The target is a DUF3768 domain-containing protein from Caulobacteraceae, and the sequence shown may be one domain of it.

Target sequence: MSPSITTRYRISDLNDAFRKVGPVSGQWMLTRGVADQGAVFVALATRAVQSYDRFRPEDDPYGEHDFGSFHLAGQKLFWKIDYYDSSLSYGSENPADPNVTRRVITIMLASEY

The site considered here mixes aromatic and charged residues. Strands supply the target's F67, F78, Y83 and Y84 along with K76, K80 and D82. Loops add P61, Y62 and Y113, the acids E58, D59, E64 and D66, and the base R8. Helices contribute I11 and A110. A binder therefore meets greasy rings, charges of both signs and exposed backbone.

The binder is a nanobody, a single antibody domain with three variable loops, CDR1 to CDR3. Residues are numbered sequentially along each chain, not by an antibody scheme.

Starting binder: QVQLQQSGGGLVQAGGSLRLSCAASGRILRVYRSGWFRQAPGKEREFVGGIQDISGATTYADSVRGRFTISRDDAKATVYLQMNSLKPEDTAVYYCATFVFVLVNGETESDTIWGQGTQVTVSS

The two are predicted to dock like this:
Amino acid sequence: MSPSITTRYRISDLNDAFRKVGPVSGQWMLTRGVADQGAVFVALATRAVQSYDRFRPEDDPYGEHDFGSFHLAGQKLFWKIDYYDSSLSYGSENPADPNVTRRVITIMLASEY
Amino acid sequence: QVQLQQSGGGLVQAGGSLRLSCAASGRILRVYRSGWFRQAPGKEREFVGGIQDISGATTYADSVRGRFTISRDDAKATVYLQMNSLKPEDTAVYYCATFVFVLVNGETESDTIWGQGTQVTVSS
């Protein structure tokens, strides 16, 4: 009776949904450089990441919406999403499957790289 | 300047194996992720598989899952594509693409670098 249904999600859709929800303990990380800028800066950076929509081929060659860059208060920042397994110890075996993937987003200063 | 040098490829019988390599050279601060794409004649370029540098997570197109394996040697800034159980439909030009961070005029920039392409031909 049930039709054959692909369980494949677009990774970009999963990443967008995760990012737009906003901070979740253990899955939204700030580098020390970002945290040291203070609470107002952190709040603004978080909001900028949640609203980020400027995905271009040169910054998003795989179409996954897993990385972006922006400027805030004269500083260049990056954000990225990494795909881990449920233990957060190893990479996800299938990032298109949310049942086996824990996403972690990190916001960092470009200068920290 | 950052460049990717691809190697491997060639003609192989169906059921055979090949290993493609993609070595990065130049002034790279960090590799964020690497991947492989392919383009068969008359078709659009399609994603084959990729790997995230930090997590190690791998993603594969359904058509190659279980047959192709991506790995990295971070010390050599090289990514590999091990292709097993090759089929005639795997015939294509294979391109690696690596997303990197580099210094440009004292500022960290992201950039995507593409390899020159290598032909893989699988005969029946």
């Amino acid at each position: 009776m049930s039709p054959s249904i692909t369980t494949r999600y677009r990774i970009s859709d999963l990443n967008d949904a995760f990012r737009k929800v906003g901070p979740v303990s253990g899955q939204w990380m700030l580098t020390r450089g970002v945290a040291d800028q203070g609470a107002v800066f952190v709040a603004l950076a978080t909001r900028a990441v949640q609203s980020y929509d400027r995905f271009r081929p040169e910054d998003d060659p795989y179409g996954e919406h897993d990385f972006g860059s922006f400027h805030l208060a004269g500083q260049k920042l990056f954000w990225k999403i990494d795909y881990y397994d449920s233990s957060l110890s190893y990479g996800s075996e299938n990032p298109a499957d949310p049942n086996v993937t824990r996403r972690v987003i990190t916001i960092m200063l470009a200068s920290e790289y | 300047q950052v460049q990717l040098q691809q190697s491997g490829g060639g003609l192989v019988q169906a059921g055979g194996s090949l290993r493609l390599s993609c070595a990065a050279s130049g002034r790279i601060l960090r590799v964020y992720r690497s991947g492989w794409f392919r383009q068969a004649p008359g078709k659009e370029r399609e994603f084959v598989g990729g790997i995230q540098d930090i997590s190690g997570a791998t993603t594969y197109a359904d058509s190659v899952r279980g047959r192709f394996t991506i790995s990295r040697d971070d010390a050599k800034a090289t990514v590999y594509l091990q292709m097993n159980s090759l089929k005639p439909e795997d015939t294509a030009v294979y391109y690696c693409a690596t997303f990197v961070f580099v210094l440009v005029n004292g500022e960290t920039e992201s950039d995507t670098i593409w390899g020159q392409g290598t032909q893989v031909t699988v005969s029946s």

Every structure and binding effect described here is computed with a model, not measured, so whether any design really binds is unknown. Each trial edits the parent sequence, meaning the best design so far.

What does the first trial, S34->I in the binder's CDR1, do to the starting design? It is strongly disfavored by the calculation, and the parent sequence stays as it was. The binder's S34 only grazes the target's Y62, but with I34 the model no longer settles on a reliable placement of the binder. Isoleucine is bulkier and greasier than serine, which may be why this spot does not accept it.

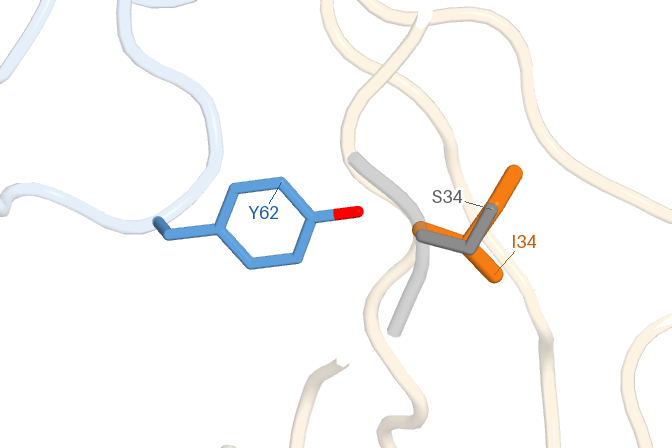
S34->I in CDR1, with the old side chain in gray, the new one in orange and the target's Y62 in blue, the variant being laid onto the earlier design's pose. In every panel, a dashed line is a polar contact in that particular model; only those that persist from model to model count as bonds in the text.

How does the interface respond to R33->K, also in CDR1? The modelled interface improves, and K33 is carried into the parent sequence. Both side chains are positively charged, and both pack on the target's Y62 and form salt bridges with its E64 and D66. The one recorded gain is elsewhere, where the binder's A57 now packs on the target's S92. The contacts show that lysine can do arginine's job here, but not clearly why it does better.

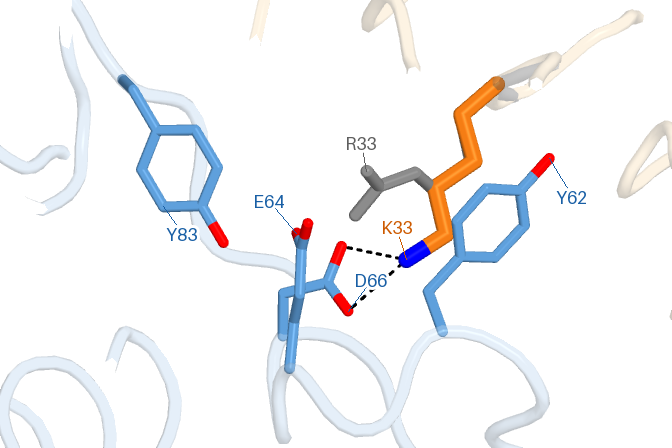
R33->K beside the target's Y62, E64, D66 and Y83.

What follows from S55->L in CDR2? Predicted affinity is lower, and S55 stays. In the parent sequence, the side chain of S55 hydrogen-bonds to the backbone of the target's Y83, its backbone pairs with that of G91, and it packs on Y84. L55 keeps the packing on Y84 and adds D82, but loses both hydrogen bonds. Leucine is larger and has no hydroxyl, a likely reason for the loss.

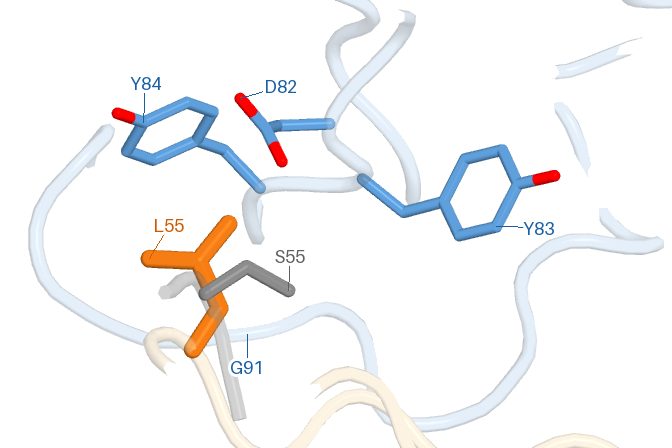
S55->L beside the target's D82, Y83, Y84 and G91.

What if K33->R + S110->P are made together, one in CDR1 and one in CDR3? The pair comes out far behind in the prediction and is dropped. R33 still packs on the target's Y62 and bridges to D66, but no longer to E64. P110 packs on F67, as S110 did, and also on F78. Meanwhile the binder's Y32 loses its packing and hydrogen bonds at D66. The starting design already carried R33 without so large a penalty, so the rigid proline may contribute, though this trial does not isolate it.

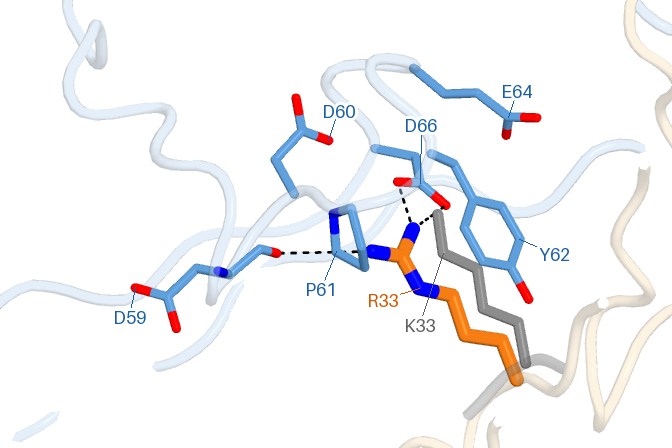
K33->R, from the pair with S110->P, beside the target's D59, D60, P61, Y62, E64 and D66.

Does R30->L in CDR1 change the picture? Predicted affinity is essentially unchanged, so the edit is not carried forward. Both R30 and L30 pack on the target's Y113. An aromatic ring can accept either the long arm of arginine or a greasy leucine, which may explain why the swap is neutral.

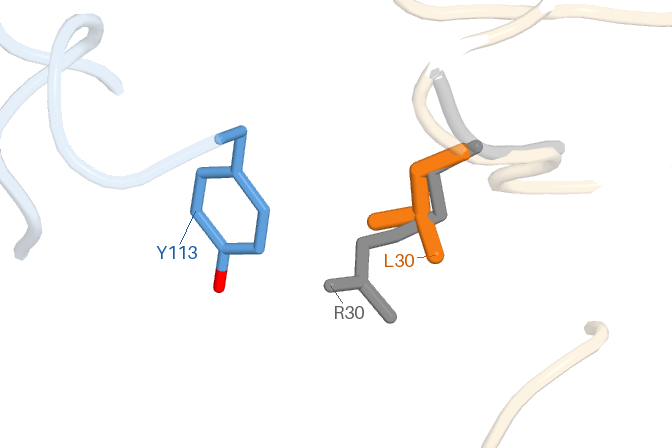
R30->L beside the target's Y113.

What becomes of the binder with E107->L in CDR3? The edit is expected to reduce affinity sharply, and E107 is kept. In the parent sequence E107 has no steady contact with the target, yet with L107 the model finds no placement it can trust. The contacts do not explain so large an effect. The edit does replace a negative charge with a greasy side chain, but what that charge contributes remains open.

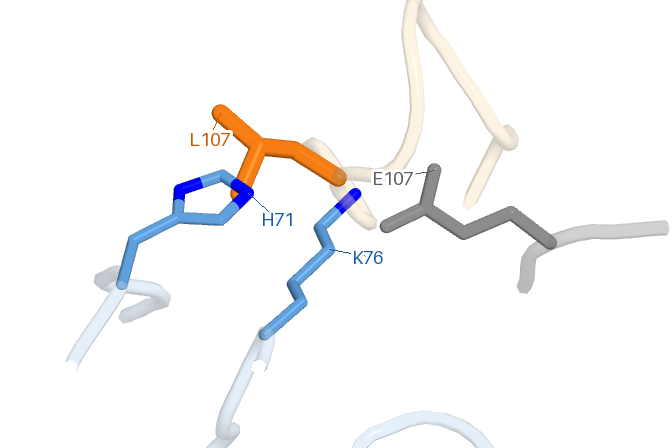
E107->L, the variant laid onto the earlier design's pose, with the target's H71 and K76.

Position 55 in CDR2 returns with S55->Y: how does tyrosine fare there? It is heavily disfavored by the calculation, and the parent sequence is unchanged. Y55 still packs on the target's Y84 and keeps the backbone pairing with G91, but the side-chain hydrogen bond to the backbone of Y83 is gone. Tyrosine has a hydroxyl too, so polarity alone is not enough. The size of the side chain probably matters, as it may have with leucine.

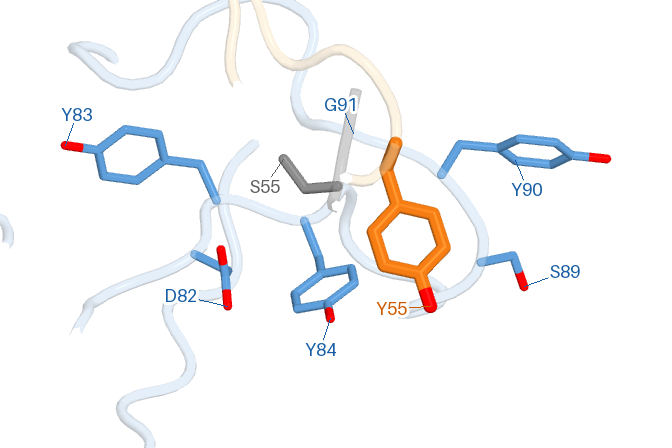
S55->Y beside the target's D82, Y83, Y84, S89, Y90 and G91.

And what of S55->H + S110->T, which touches CDR2 and CDR3 at once? The modelled interface deteriorates badly, and neither edit is kept. H55 hydrogen-bonds to the target's Y84 and packs on it, but loses the bonds to Y83 and G91. T110 packs on F67 and adds F78. Elsewhere, the binder's A57 lets go of S92 and its D62 loses a salt bridge with R8. Histidine is another larger replacement for S55, which fits the earlier pattern, but the two edits cannot be separated.

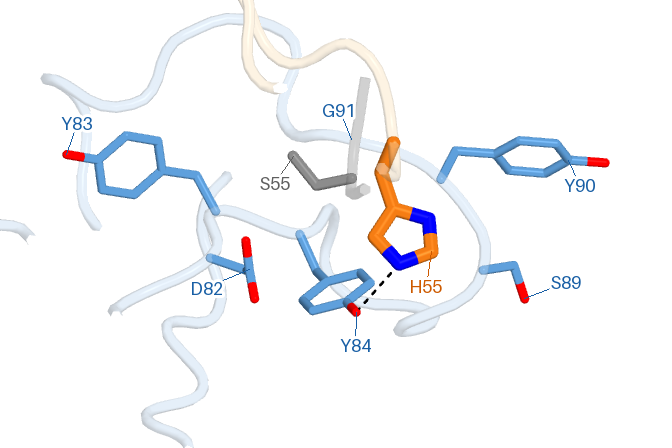
S55->H, from the pair with S110->T, beside the target's D82, Y83, Y84, S89, Y90 and G91.

What does R30->G + G35->R, a double edit within CDR1, bring about? Predicted affinity is much lower, and the parent sequence stands. The binder also sits differently on the target. G30 now forms backbone hydrogen bonds to the target's K80 and D82, while R35 has no steady contact and the backbone bond from G35 to Y62 is lost. Putting a long charged side chain where glycine had none may be part of the trouble, but with two edits and a shifted pose the cause stays uncertain.

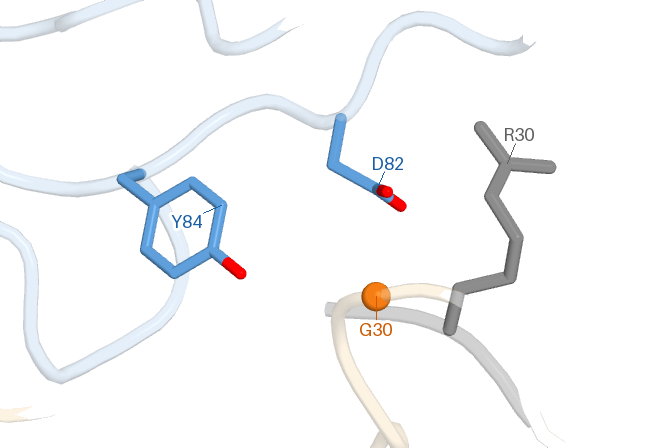
R30->G, from the pair with G35->R, with the old binder laid onto the new pose and the target's D82 and Y84 drawn.

How does the design take I54->L + F101->L, one edit in CDR2 and one in CDR3? The pair is favored by the calculation, and both leucines join the parent sequence. L54 touches the target only lightly, at K80, D82 and Y84, much as I54 did at the last two. L101 keeps F101's packing on F78 and Y113 but gives up F67. Leucine is smaller than phenylalanine yet still greasy, so it can plausibly serve this aromatic patch. The contacts do not account for the gain, nor show which edit supplies it.

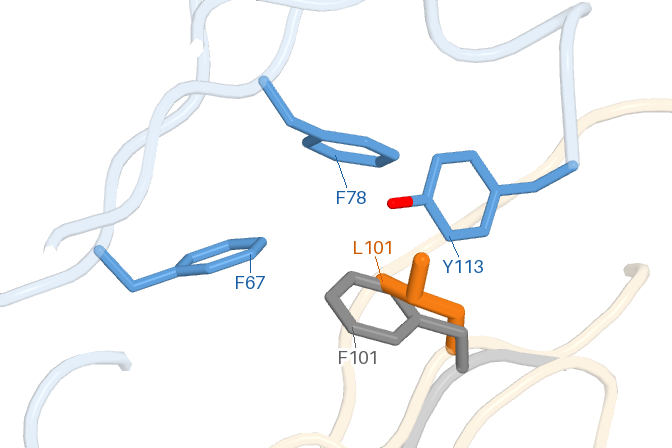
F101->L, from the pair with I54->L, beside the target's F67, F78 and Y113.

What does A97->I in CDR3 add? In the prediction it comes out level with the parent sequence, so A97 remains. I97 keeps the backbone hydrogen bond to the target's Y62 and newly packs on P61 and Y62, and the binder's S34 gains a backbone hydrogen bond to Y62. A larger greasy side chain naturally reaches more surface, but here the extra contact brings no predicted benefit.

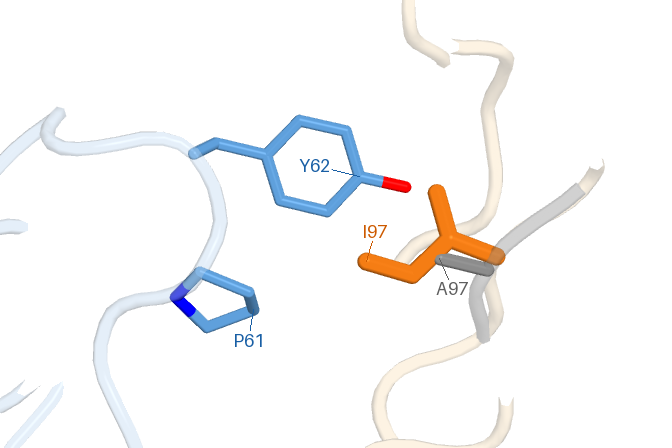
A97->I beside the target's P61 and Y62.

How does CDR1 cope with G35->K, this time as a lone edit? Badly: it is expected to reduce affinity by a wide margin, and G35 stays. G35 offers a backbone hydrogen bond to the target's Y62, whereas with K35 the model reaches no dependable placement. Glycine has no side chain, so a long charged one probably does not fit, which also agrees with the result of the pair containing R35.

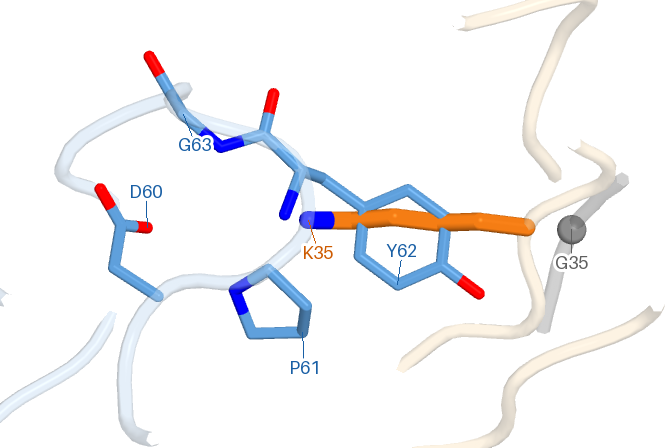
G35->K, the variant laid onto the earlier design's pose, with the target's D60, P61, Y62 and G63.

What is the effect of R30->I + E109->W, in CDR1 and CDR3? The modelled interface deteriorates, and neither edit is adopted. I30 still packs on the target's Y113, and the binder's neighbouring L29 joins it there. W109, however, only brushes K76, where E109 held a salt bridge. Because leucine at position 30 was neutral, the lost charge pairing at 109 is the likelier cause, though the pair does not prove it.

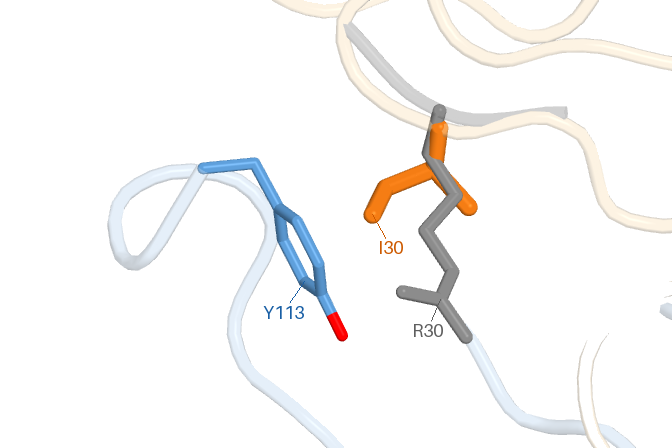
R30->I, from the pair with E109->W, beside the target's Y113.

What happens with Y32->F + F99->L, in CDR1 and CDR3? Predicted affinity is higher, and both edits enter the parent sequence. F32 keeps Y32's packing on the target's F67 and K80 and adds M108. L99 stays on F67 and adds D59. The binder's T112 gains a backbone pairing with E58, while A57 loses S92 and T108 loses a side-chain hydrogen bond to the backbone of A110. In this parent sequence Y32 makes no hydrogen bond to the target, so dropping its hydroxyl may cost little. The share of each edit is unknown.

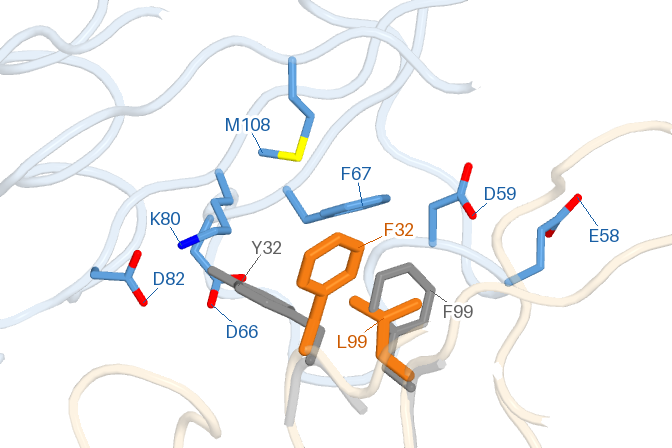
Y32->F + F99->L beside the target's E58, D59, D66, F67, K80, D82 and M108.

Does T58->A + D111->L, in CDR2 and CDR3, shift the balance? The calculation sees no real difference, and the parent sequence is retained. T58 grazes the target's S92 and P95, and A58 only P95. D111 grazes E58 and D59, and L111 only E58. Side chains that barely meet the target probably have little to lose.

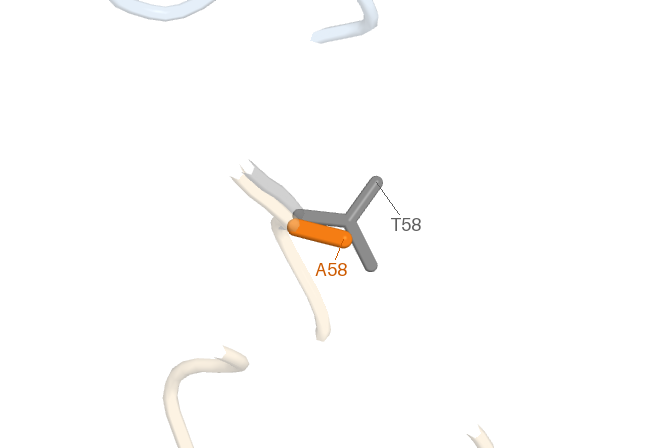
T58->A, from the pair with D111->L, with no target residue close enough to be drawn.

What of S34->E + T58->S, in CDR1 and CDR2? Predicted affinity holds steady, and neither edit is carried forward. E34 skims the target's Y62 just as S34 does, and S58 touches P95 lightly but not S92. Glutamate is polar, like serine and unlike isoleucine, which may be why position 34 tolerates it.

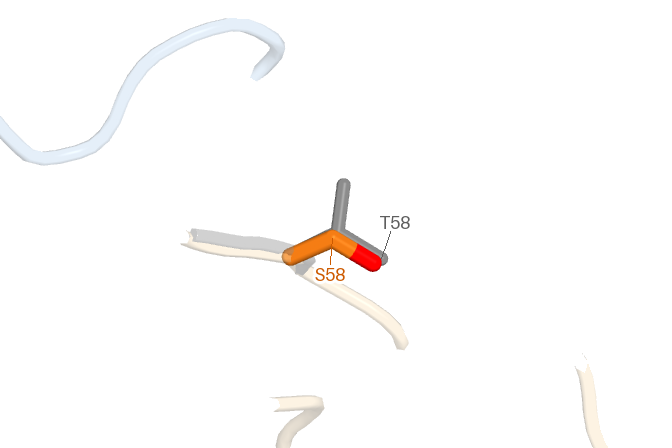
T58->S, from the pair with S34->E, with no target residue close enough to be drawn.

Which design leads, then? It is the parent sequence carrying Y32->F, R33->K, I54->L, F99->L and F101->L, and its predicted affinity is far higher than that of the starting design.

Final binder: QVQLQQSGGGLVQAGGSLRLSCAASGRILRVFKSGWFRQAPGKEREFVGGIQDLSGATTYADSVRGRFTISRDDAKATVYLQMNSLKPEDTAVYYCATLVLVLVNGETESDTIWGQGTQVTVSS

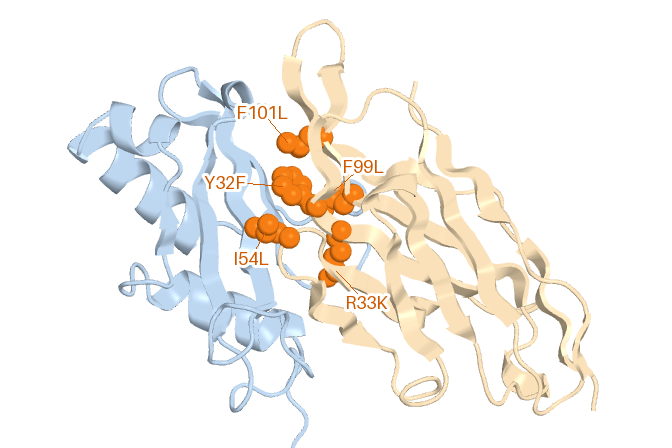
The whole final complex, with the target in pale blue, the binder in pale orange and the side chains that differ from the start as orange spheres.

What does this target want from a binder, as far as the predictions go? In CDR1, they favor a positive charge at position 33 to meet the target's E64 and D66, with lysine ahead of arginine. Position 35 should stay glycine, since lysine fails there alone and arginine fails in a pair. Position 34 appears to want something polar: isoleucine fails, while glutamate is neutral in a pair. Position 30 is forgiving, as leucine changes nothing.

In CDR2, position 55 calls for serine, small and able to hydrogen-bond to the backbone of Y83. Leucine and tyrosine do worse alone, and histidine does worse in a pair.

Greasy side chains at 32, 99 and 101 suit the surface around the target's F67, F78 and Y113. Phenylalanine at 32 and leucine at 99 and 101 are favored, as is leucine at 54, but all four arrived in pairs, so their separate worth is unknown.

In CDR3, keep the acids. Leucine at 107 is strongly disfavored, for reasons the contacts do not show, and E109 pairs with K76. Serine at 110 is the safer choice, because both pairs that replace it do much worse, though neither isolates it. Extra bulk at 97 earns nothing, and light edits at 58 seem to matter little. More contact is not in itself a better predicted interface.